# Nanobody changes at a polar site on CutA

This site on CutA, a divalent-cation tolerance protein from Pseudomonadota, posed a problem of mixed chemistry. Charged side chains on a helix and nearby strands lay beside aromatic rings and a loop with accessible backbone groups. A binder had to cover the nonpolar surfaces while compensating polar groups for the water it displaced.

Target sequence: MGYFHLKSKPIVVLTTCANTGEADEIAITLVEKKLAACVNRVDGLMSTYKWNSKIQQEHEILLIIKTTNKNFEELKKTIQDRTSYALPEIIALPIYKGSAKYIKWLYESLEDGY

Starting nanobody (VHH): QVQLQESGGGLVQPGGSLRLSCAASGRTEDILAMGWFRQAPGKGREFVASIKWSGSYTDYTDSVKGRFTISRDNAKNTMYLQMNNLKPEDTATYYCARNEGGKYLRDGSSYDHWGQGTQVTVSS

This is the structural model for those sequences.
Amino acid sequence: MGYFHLKSKPIVVLTTCANTGEADEIAITLVEKKLAACVNRVDGLMSTYKWNSKIQQEHEILLIIKTTNKNFEELKKTIQDRTSYALPEIIALPIYKGSAKYIKWLYESLEDGY
Amino acid sequence: QVQLQESGGGLVQPGGSLRLSCAASGRTEDILAMGWFRQAPGKGREFVASIKWSGSYTDYTDSVKGRFTISRDNAKNTMYLQMNNLKPEDTATYYCARNEGGKYLRDGSSYDHWGQGTQVTVSS
């Protein structure tokens, strides 16, 4: 209950990467900078979209990033600075519910150790 | 009106250096990235290097890594390619290109505007 009184709210950020090297570098950087508590790398993603009036299908790497809304802008910039994509997909989803111990761990991982 | 003006090409001996410039004008706030491509006679156009206009990300084709350096001066809206230790296989027409939204910077189809090209010839 008091945990959810914080202005900072937990979010999941989804982004895609062109290859595993890029994905791993971004993931490590986000965790090292305490901009993400955890980053899952998911291989085997096939993306379908329209570009230049044609349907494209491309293999990509998905990153699932657990963080807080307060970190979003710096997290976004960190990804933008390191992605090979000119216009990367970076979207945030609220964490509606999570187990209390996990959410506590998420916040602790992102705090500077007060 | 968008324009890209390349300069700096020429004839150089193997091991020599050249610096290419590409000045961009027109709607420069729309630039997301710029790149260099090259085309040798009888070959397709190939990716050489790209830079995001924020300046934070650069990329190079493998054959030029460690020899070429891409850079930019956002105040002048100019991209540069410093080419060191030039080899005969670097001989080509070099094109600058401007990206305004295409996803894949190694893919020429991601670039919206192109310069007219500048010739680089490496021979003894």

The structures and binding effects described here, however believable, were all computed and never measured. Numbering ran sequentially along each chain, and each variant was compared with the incumbent, the best design up to that point.

## Y104K

Y104K left predicted binding about the same. In the binder's CDR3, Tyr104 had rested against target Glu58 and Tyr85. Lysine kept only the Glu58 contact, without forming a salt bridge, while binder Asp112 gained a hydrogen bond to target Asn52. The starting design remained the incumbent.

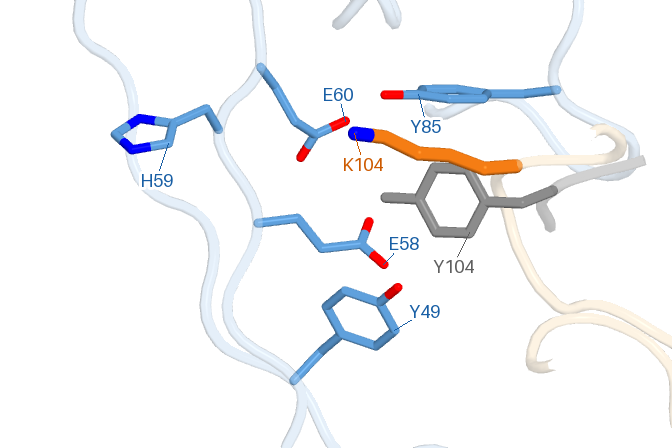
Y104K is shown with the old side chain in gray, the new one in orange, and target residues including Glu58 and Tyr85 in blue. Only one of the repeated predictions is pictured each time, with dashes for its possible hydrogen bonds; the text goes by what most predictions agree on, which may be fewer bonds.

## Y57L

Y57L was predicted to diminish binding and was dropped. Tyr57 in CDR2 had lain across target Arg82, Thr83 and Ser84, where the helix ran into a loop. The variant could not be placed reliably, suggesting that branched leucine was a poor substitute for a flat ring.

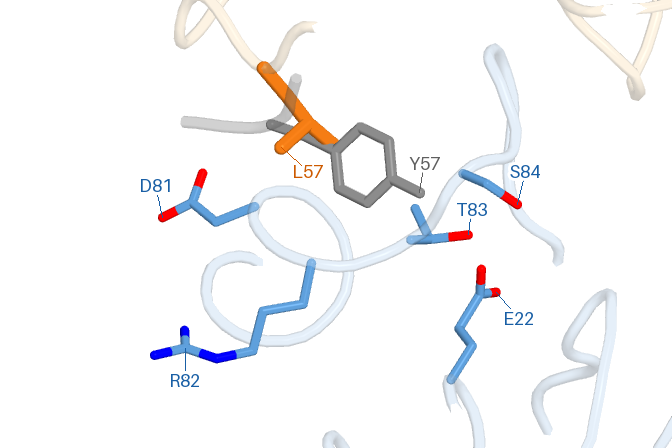
Y57L appears beside target Arg82, Thr83 and Ser84.

## K103F

Predicted binding was weaker with K103F, so lysine stayed. Lys103 in CDR3 had formed a salt bridge with target Glu60, leaned on Tyr85 and hydrogen-bonded to Ala86, backbone to backbone. No dependable pose emerged for phenylalanine, plausibly because it offered the glutamate no positive partner.

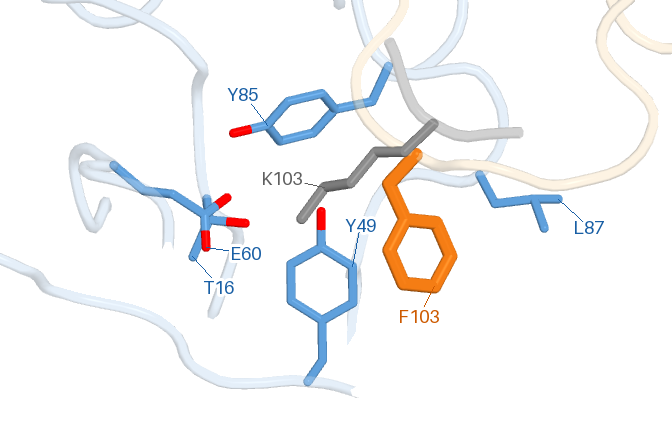
K103F is drawn with target Tyr49, Glu60 and Tyr85.

## K52S

K52S was predicted to destabilize the complex and was discarded. Lys52 in CDR2 had hydrogen-bonded to the backbone of target Gln80, Thr83 and Tyr85. An ammonium group suits the free carbonyls at a helix end, and serine was probably too short to reach them, though the variant's placement was uncertain.

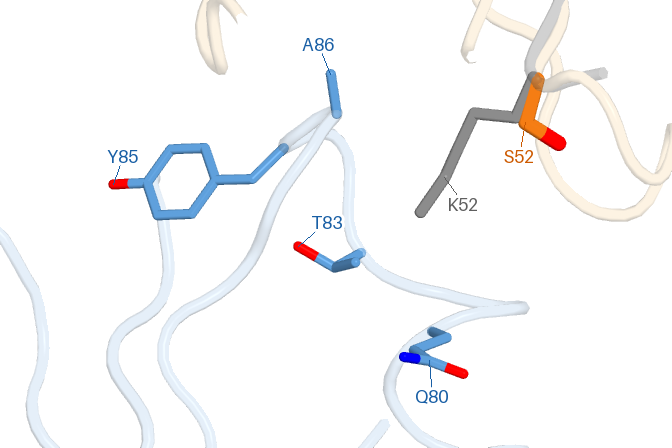
K52S is overlaid on the earlier design's pose, near target Gln80, Thr83 and Tyr85.

## Y57S

With Y57S, predicted binding was weaker, and the incumbent stood. Binder Tyr57 had covered target Arg82 through Ser84, whereas the serine variant had no well-defined pose. A hydroxyl without the ring appeared insufficient.

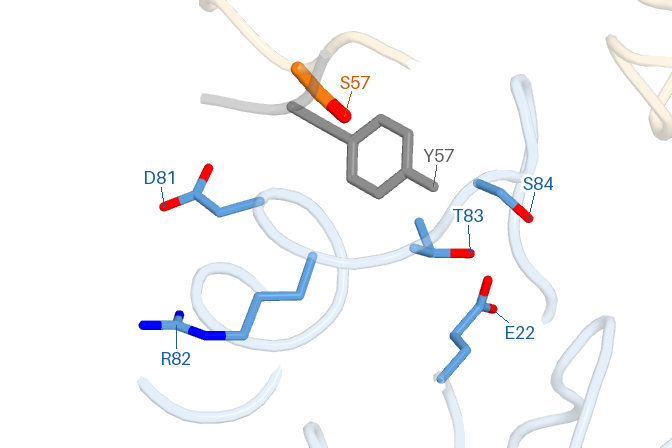
Target Arg82, Thr83 and Ser84 are shown around Y57S.

## S109I

S109I made little difference to predicted binding and was not kept. Ser109 in CDR3 had made a backbone hydrogen bond with target Asn52. Isoleucine retained it, added one with target Trp51 and nestled against Asn52. However, binder Asp107 now approached target Glu58, and their repulsion may have offset the gains.

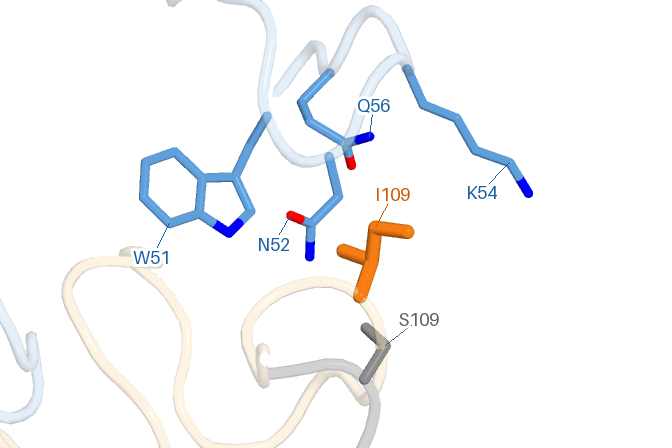
S109I is pictured with target Trp51 and Asn52.

## Y57R/G101Y

The pair Y57R/G101Y was predicted to diminish binding and was set aside. It removed the binder's ring from target Arg82 through Ser84 and enlarged CDR3's Gly101, which had only grazed target Trp51. The resulting structure was unreliable, and the effects of the changes could not be separated.

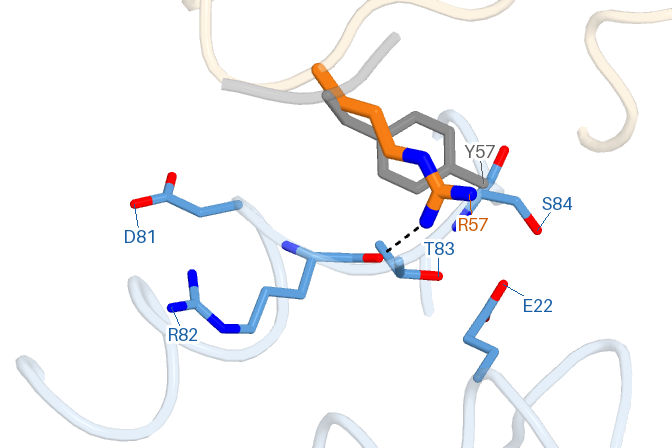
The Y57R change is shown near target Asp81, Arg82 and Ser84.

## Y57G/S109N

Y57G/S109N gave weaker predicted binding and was also left behind. Glycine removed the binder side chain that had covered target Arg82 through Ser84. Without a trustworthy pose, it was unclear whether binder Asn109 preserved the backbone bond to target Asn52. The result fitted the earlier Tyr57 losses, although either change could have contributed.

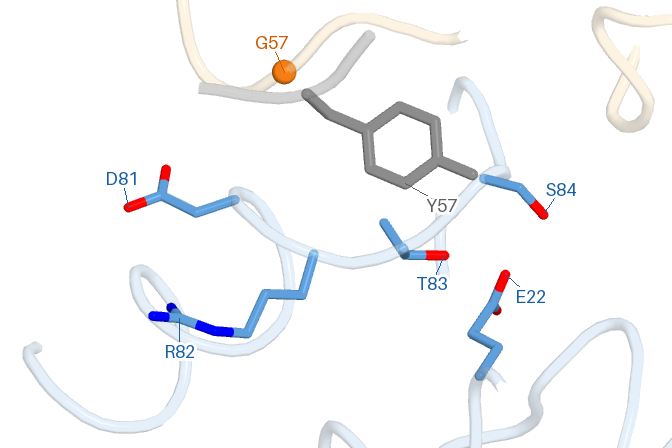
Y57G is drawn alongside target Arg82, Thr83 and Ser84.

## S54I

Predicted binding was essentially unchanged by S54I. Neither serine nor isoleucine at this CDR2 position touched the target consistently. A hydrogen bond appeared between binder Tyr104 and target Glu58, but the starting design remained the incumbent.

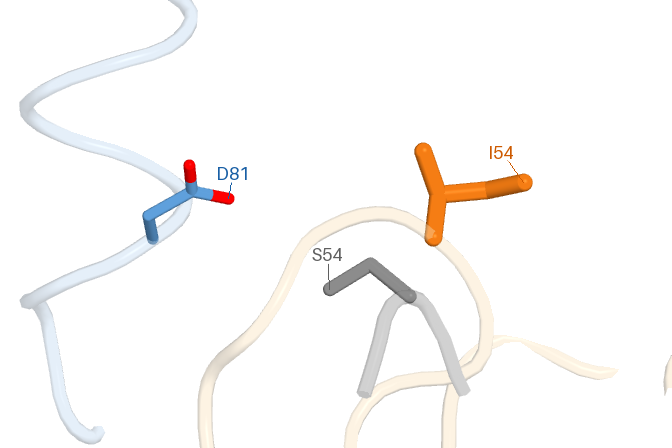
S54I appears with target Asp81.

## S56R/Y104W

S56R/Y104W was predicted neither to stabilize nor to destabilize the complex appreciably, and was not adopted. Ser56 in CDR2 had hydrogen-bonded to target Asp81, which arginine merely brushed despite its opposite charge. Binder Trp104 kept tyrosine's contacts with target Glu58 and Tyr85 and added a hydrogen bond to Tyr49. A loss and a gain may have cancelled.

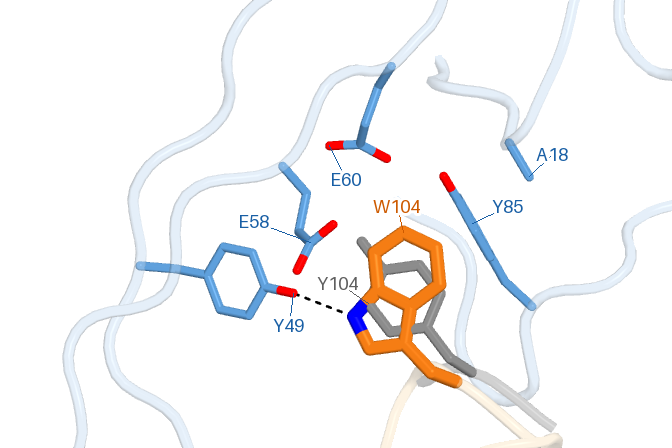
Y104W is shown among target Tyr49, Glu58 and Tyr85.

## S56N/E100D

S56N/E100D was predicted to boost binding, and this variant became the incumbent. The hydrogen bond from binder Ser56 to target Asp81 gave way to a backbone hydrogen bond between Asn56 and the same aspartate. Position 100 in CDR3 made no lasting target contact before or after.

Elsewhere, binder Tyr104 reached target Ala18, and the backbone of binder Leu105 bonded to that of target Ser84. The loops may have settled differently, but this comparison could not credit either change alone.

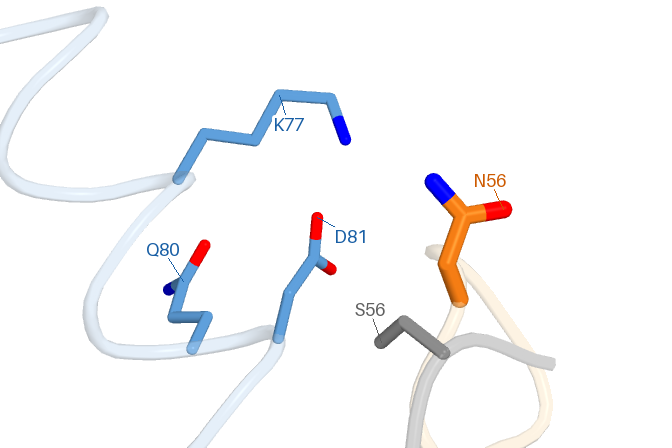
S56N is pictured beside target Lys77, Gln80 and Asp81.

## N56S

The reversion N56S made predicted binding weaker. Binder Asn56 had provided the backbone bond with target Asp81, whereas serine left the pose unresolved. Asparagine therefore mattered when binder Asp100 was present, though whether Asp100 added anything remained open. Both were carried forward.

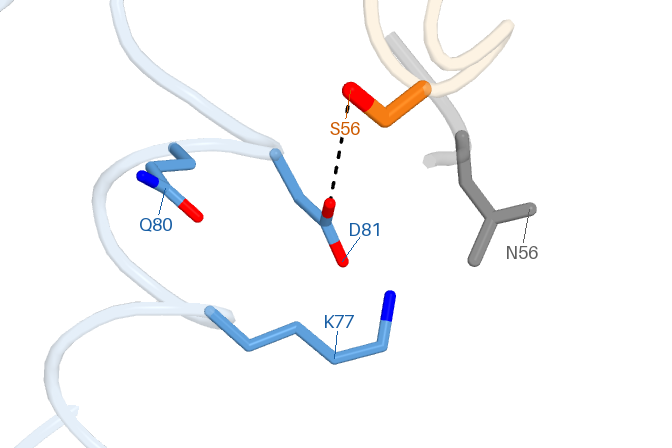
Target Lys77, Gln80 and Asp81 are drawn next to N56S.

## G55Y

G55Y was predicted to stabilize the complex and joined S56N/E100D in the incumbent. Gly55 in CDR2 had scarcely reached target Asp81, but tyrosine lay along the helix against Lys77, Gln80 and Asp81. Such polar residues also have methylene groups that a ring can cover, which may explain the gain. It came despite the loss of the recently acquired contacts with target Ala18 and Ser84.

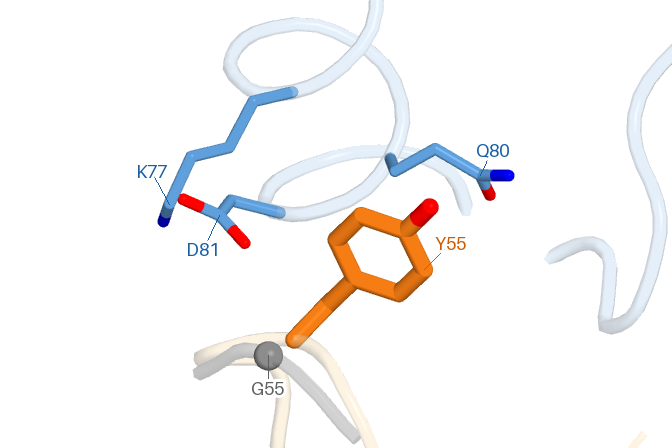
G55Y is shown with target Lys77, Gln80 and Asp81.

## Y57R

Predicted binding was far weaker with Y57R alone, so tyrosine stayed. Binder Tyr57 now spanned target Asp81 through Ser84, and arginine yielded no credible pose. Loss of the ring was the likely cause, perhaps compounded by positive charge near target Arg82.

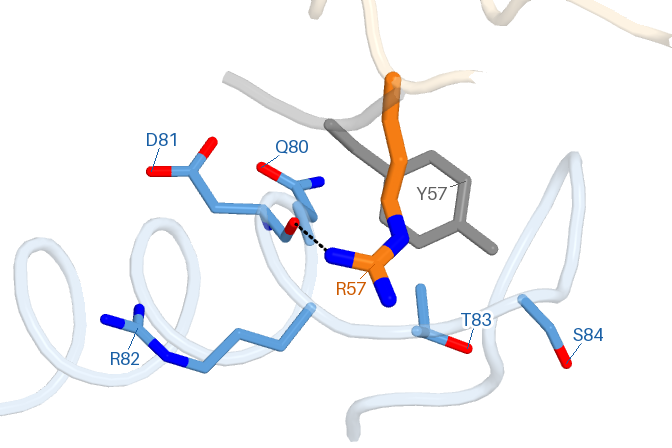
Y57R appears beside target Gln80 through Ser84.

## Y57N

Y57N was predicted to diminish binding sharply and was rejected. The contacts of binder Tyr57 with target Asp81 through Ser84 gave way to an uncertain arrangement. Like the other replacements tried here, asparagine lacked the broad aromatic face that this patch seemed to favor.

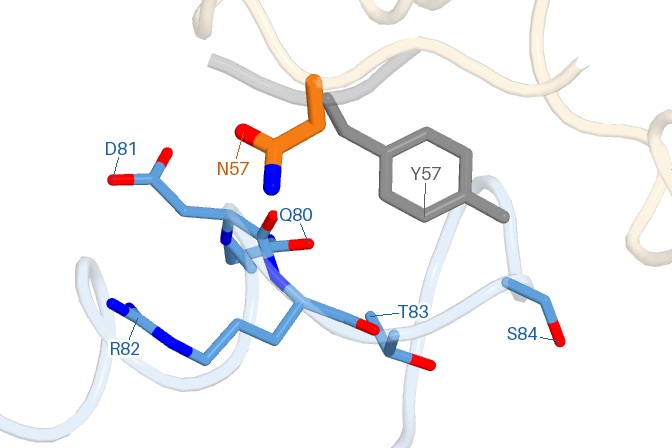
Y57N is superimposed on the earlier design's pose, with target Gln80 through Ser84.

## Y55H/L105F

Together, Y55H/L105F were predicted to destabilize the complex greatly, and neither was kept. Binder Tyr55 had covered target Lys77, Gln80 and Asp81, while Leu105 in CDR3 had touched target Ala86. Histidine may have covered too little, or phenylalanine may have crowded the loop, but no reliable structure distinguished these possibilities.

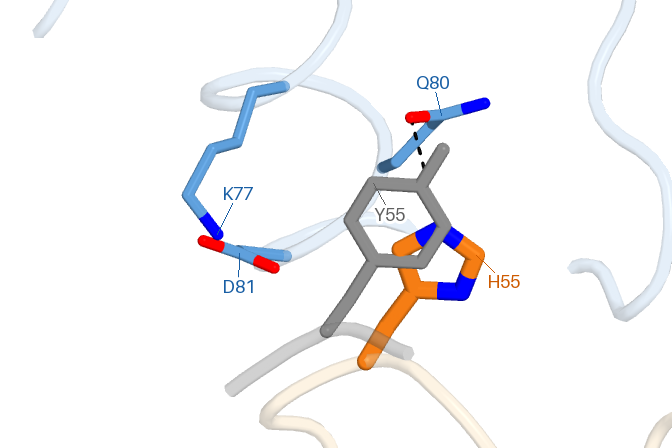
The Y55H change is drawn near target Lys77, Gln80 and Asp81.

## S110L

With S110L, predicted binding held roughly level, and the incumbent stayed. Ser110 in CDR3 had lacked a consistent partner, whereas leucine met target Trp51. Binder Leu32 also reached target Ala86, and binder Lys52 added contacts with target Gln80 and Thr83. In a possible trade-off, binder Tyr104 lost both its packing and the hydrogen bond it had by then formed with target Glu58.

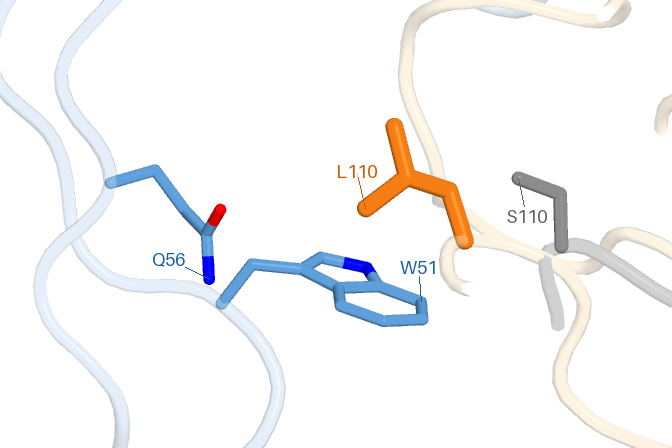
S110L is pictured with target Trp51 and Gln56.

## Y104H

Predicted binding was stronger with Y104H, which entered the incumbent. Like tyrosine, binder His104 hydrogen-bonded to target Glu58 and rested on Tyr85, but it no longer pressed against Glu58. A smaller polar ring may have fitted more easily beside the carboxylate, although the contacts alone did not explain the gain.

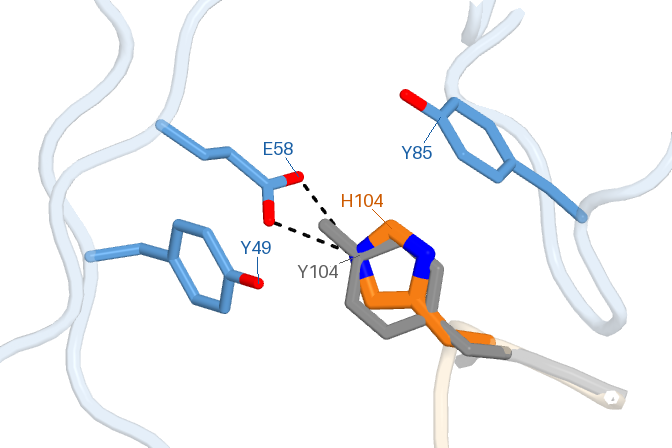
Y104H is shown among target Tyr49, Glu58 and Tyr85.

## Y55L/G102A

Y55L/G102A was predicted to diminish binding severely and was dropped. Binder Tyr55 had lain against target Lys77, Gln80 and Asp81, and Gly102 in CDR3 had skimmed target Trp51 and Ala86. The variant could not be positioned with confidence. Losing the ring, restricting the glycine's backbone, or both could have been responsible.

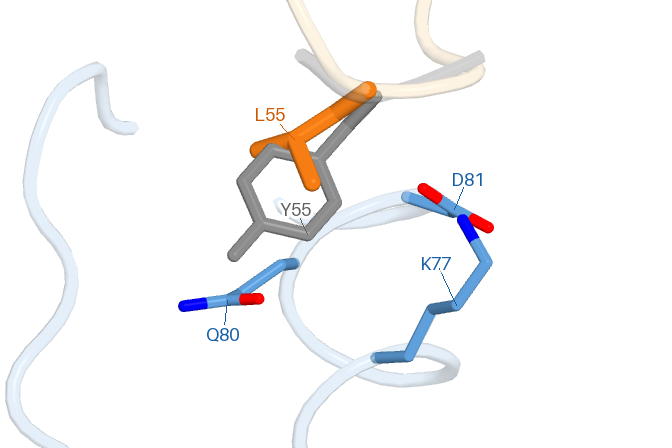
Y55L appears alongside target Lys77, Gln80 and Asp81.

## G55Y/S56N/E100D/Y104H

The best design overall carried G55Y/S56N/E100D/Y104H. Its predicted binding was far stronger than that of the starting nanobody, and its interface was modelled with confidence.

Final sequence: QVQLQESGGGLVQPGGSLRLSCAASGRTEDILAMGWFRQAPGKGREFVASIKWSYNYTDYTDSVKGRFTISRDNAKNTMYLQMNNLKPEDTATYYCARNDGGKHLRDGSSYDHWGQGTQVTVSS

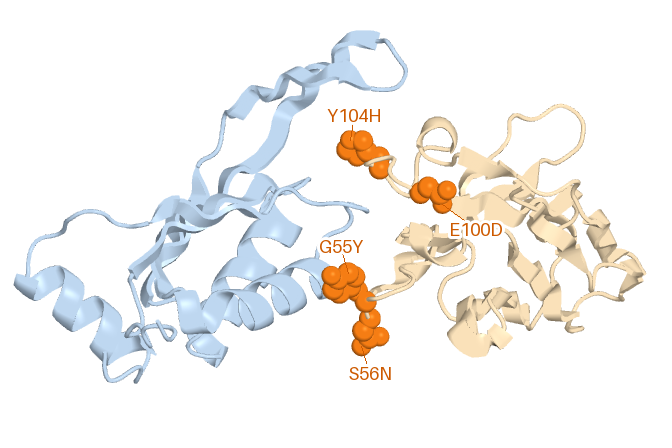
The whole final complex is shown with the target in pale blue, the binder in pale orange, and the side chains changed from the start as orange spheres.

## What the predictions favored

At the target's helix and adjoining loop, the predictions favored a CDR2 with Lys52 reaching backbone carbonyls, Asn56 engaging target Asp81, and broad tyrosine rings at binder positions 55 and 57.

In CDR3, they favored positively charged Lys103, which finally paired with both target Glu58 and Glu60. Binder position 104 tolerated lysine, and tryptophan within a paired change, but the gain came with histidine, a compact hydrogen-bonding ring. Binder Leu105 and CDR1's Leu32 supplied nonpolar contacts with target Ala86 and Leu87, respectively.

The predictions argued against replacing binder Tyr57 with a nonaromatic residue, giving up either lysine, or restoring Ser56 alongside Asp100. They also disfavored Y55H/L105F and Y55L/G102A, each tested only as a pair. Extra hydrophobic bulk at binder positions 54, 109 and 110 brought no clear predicted benefit, even where it added contacts.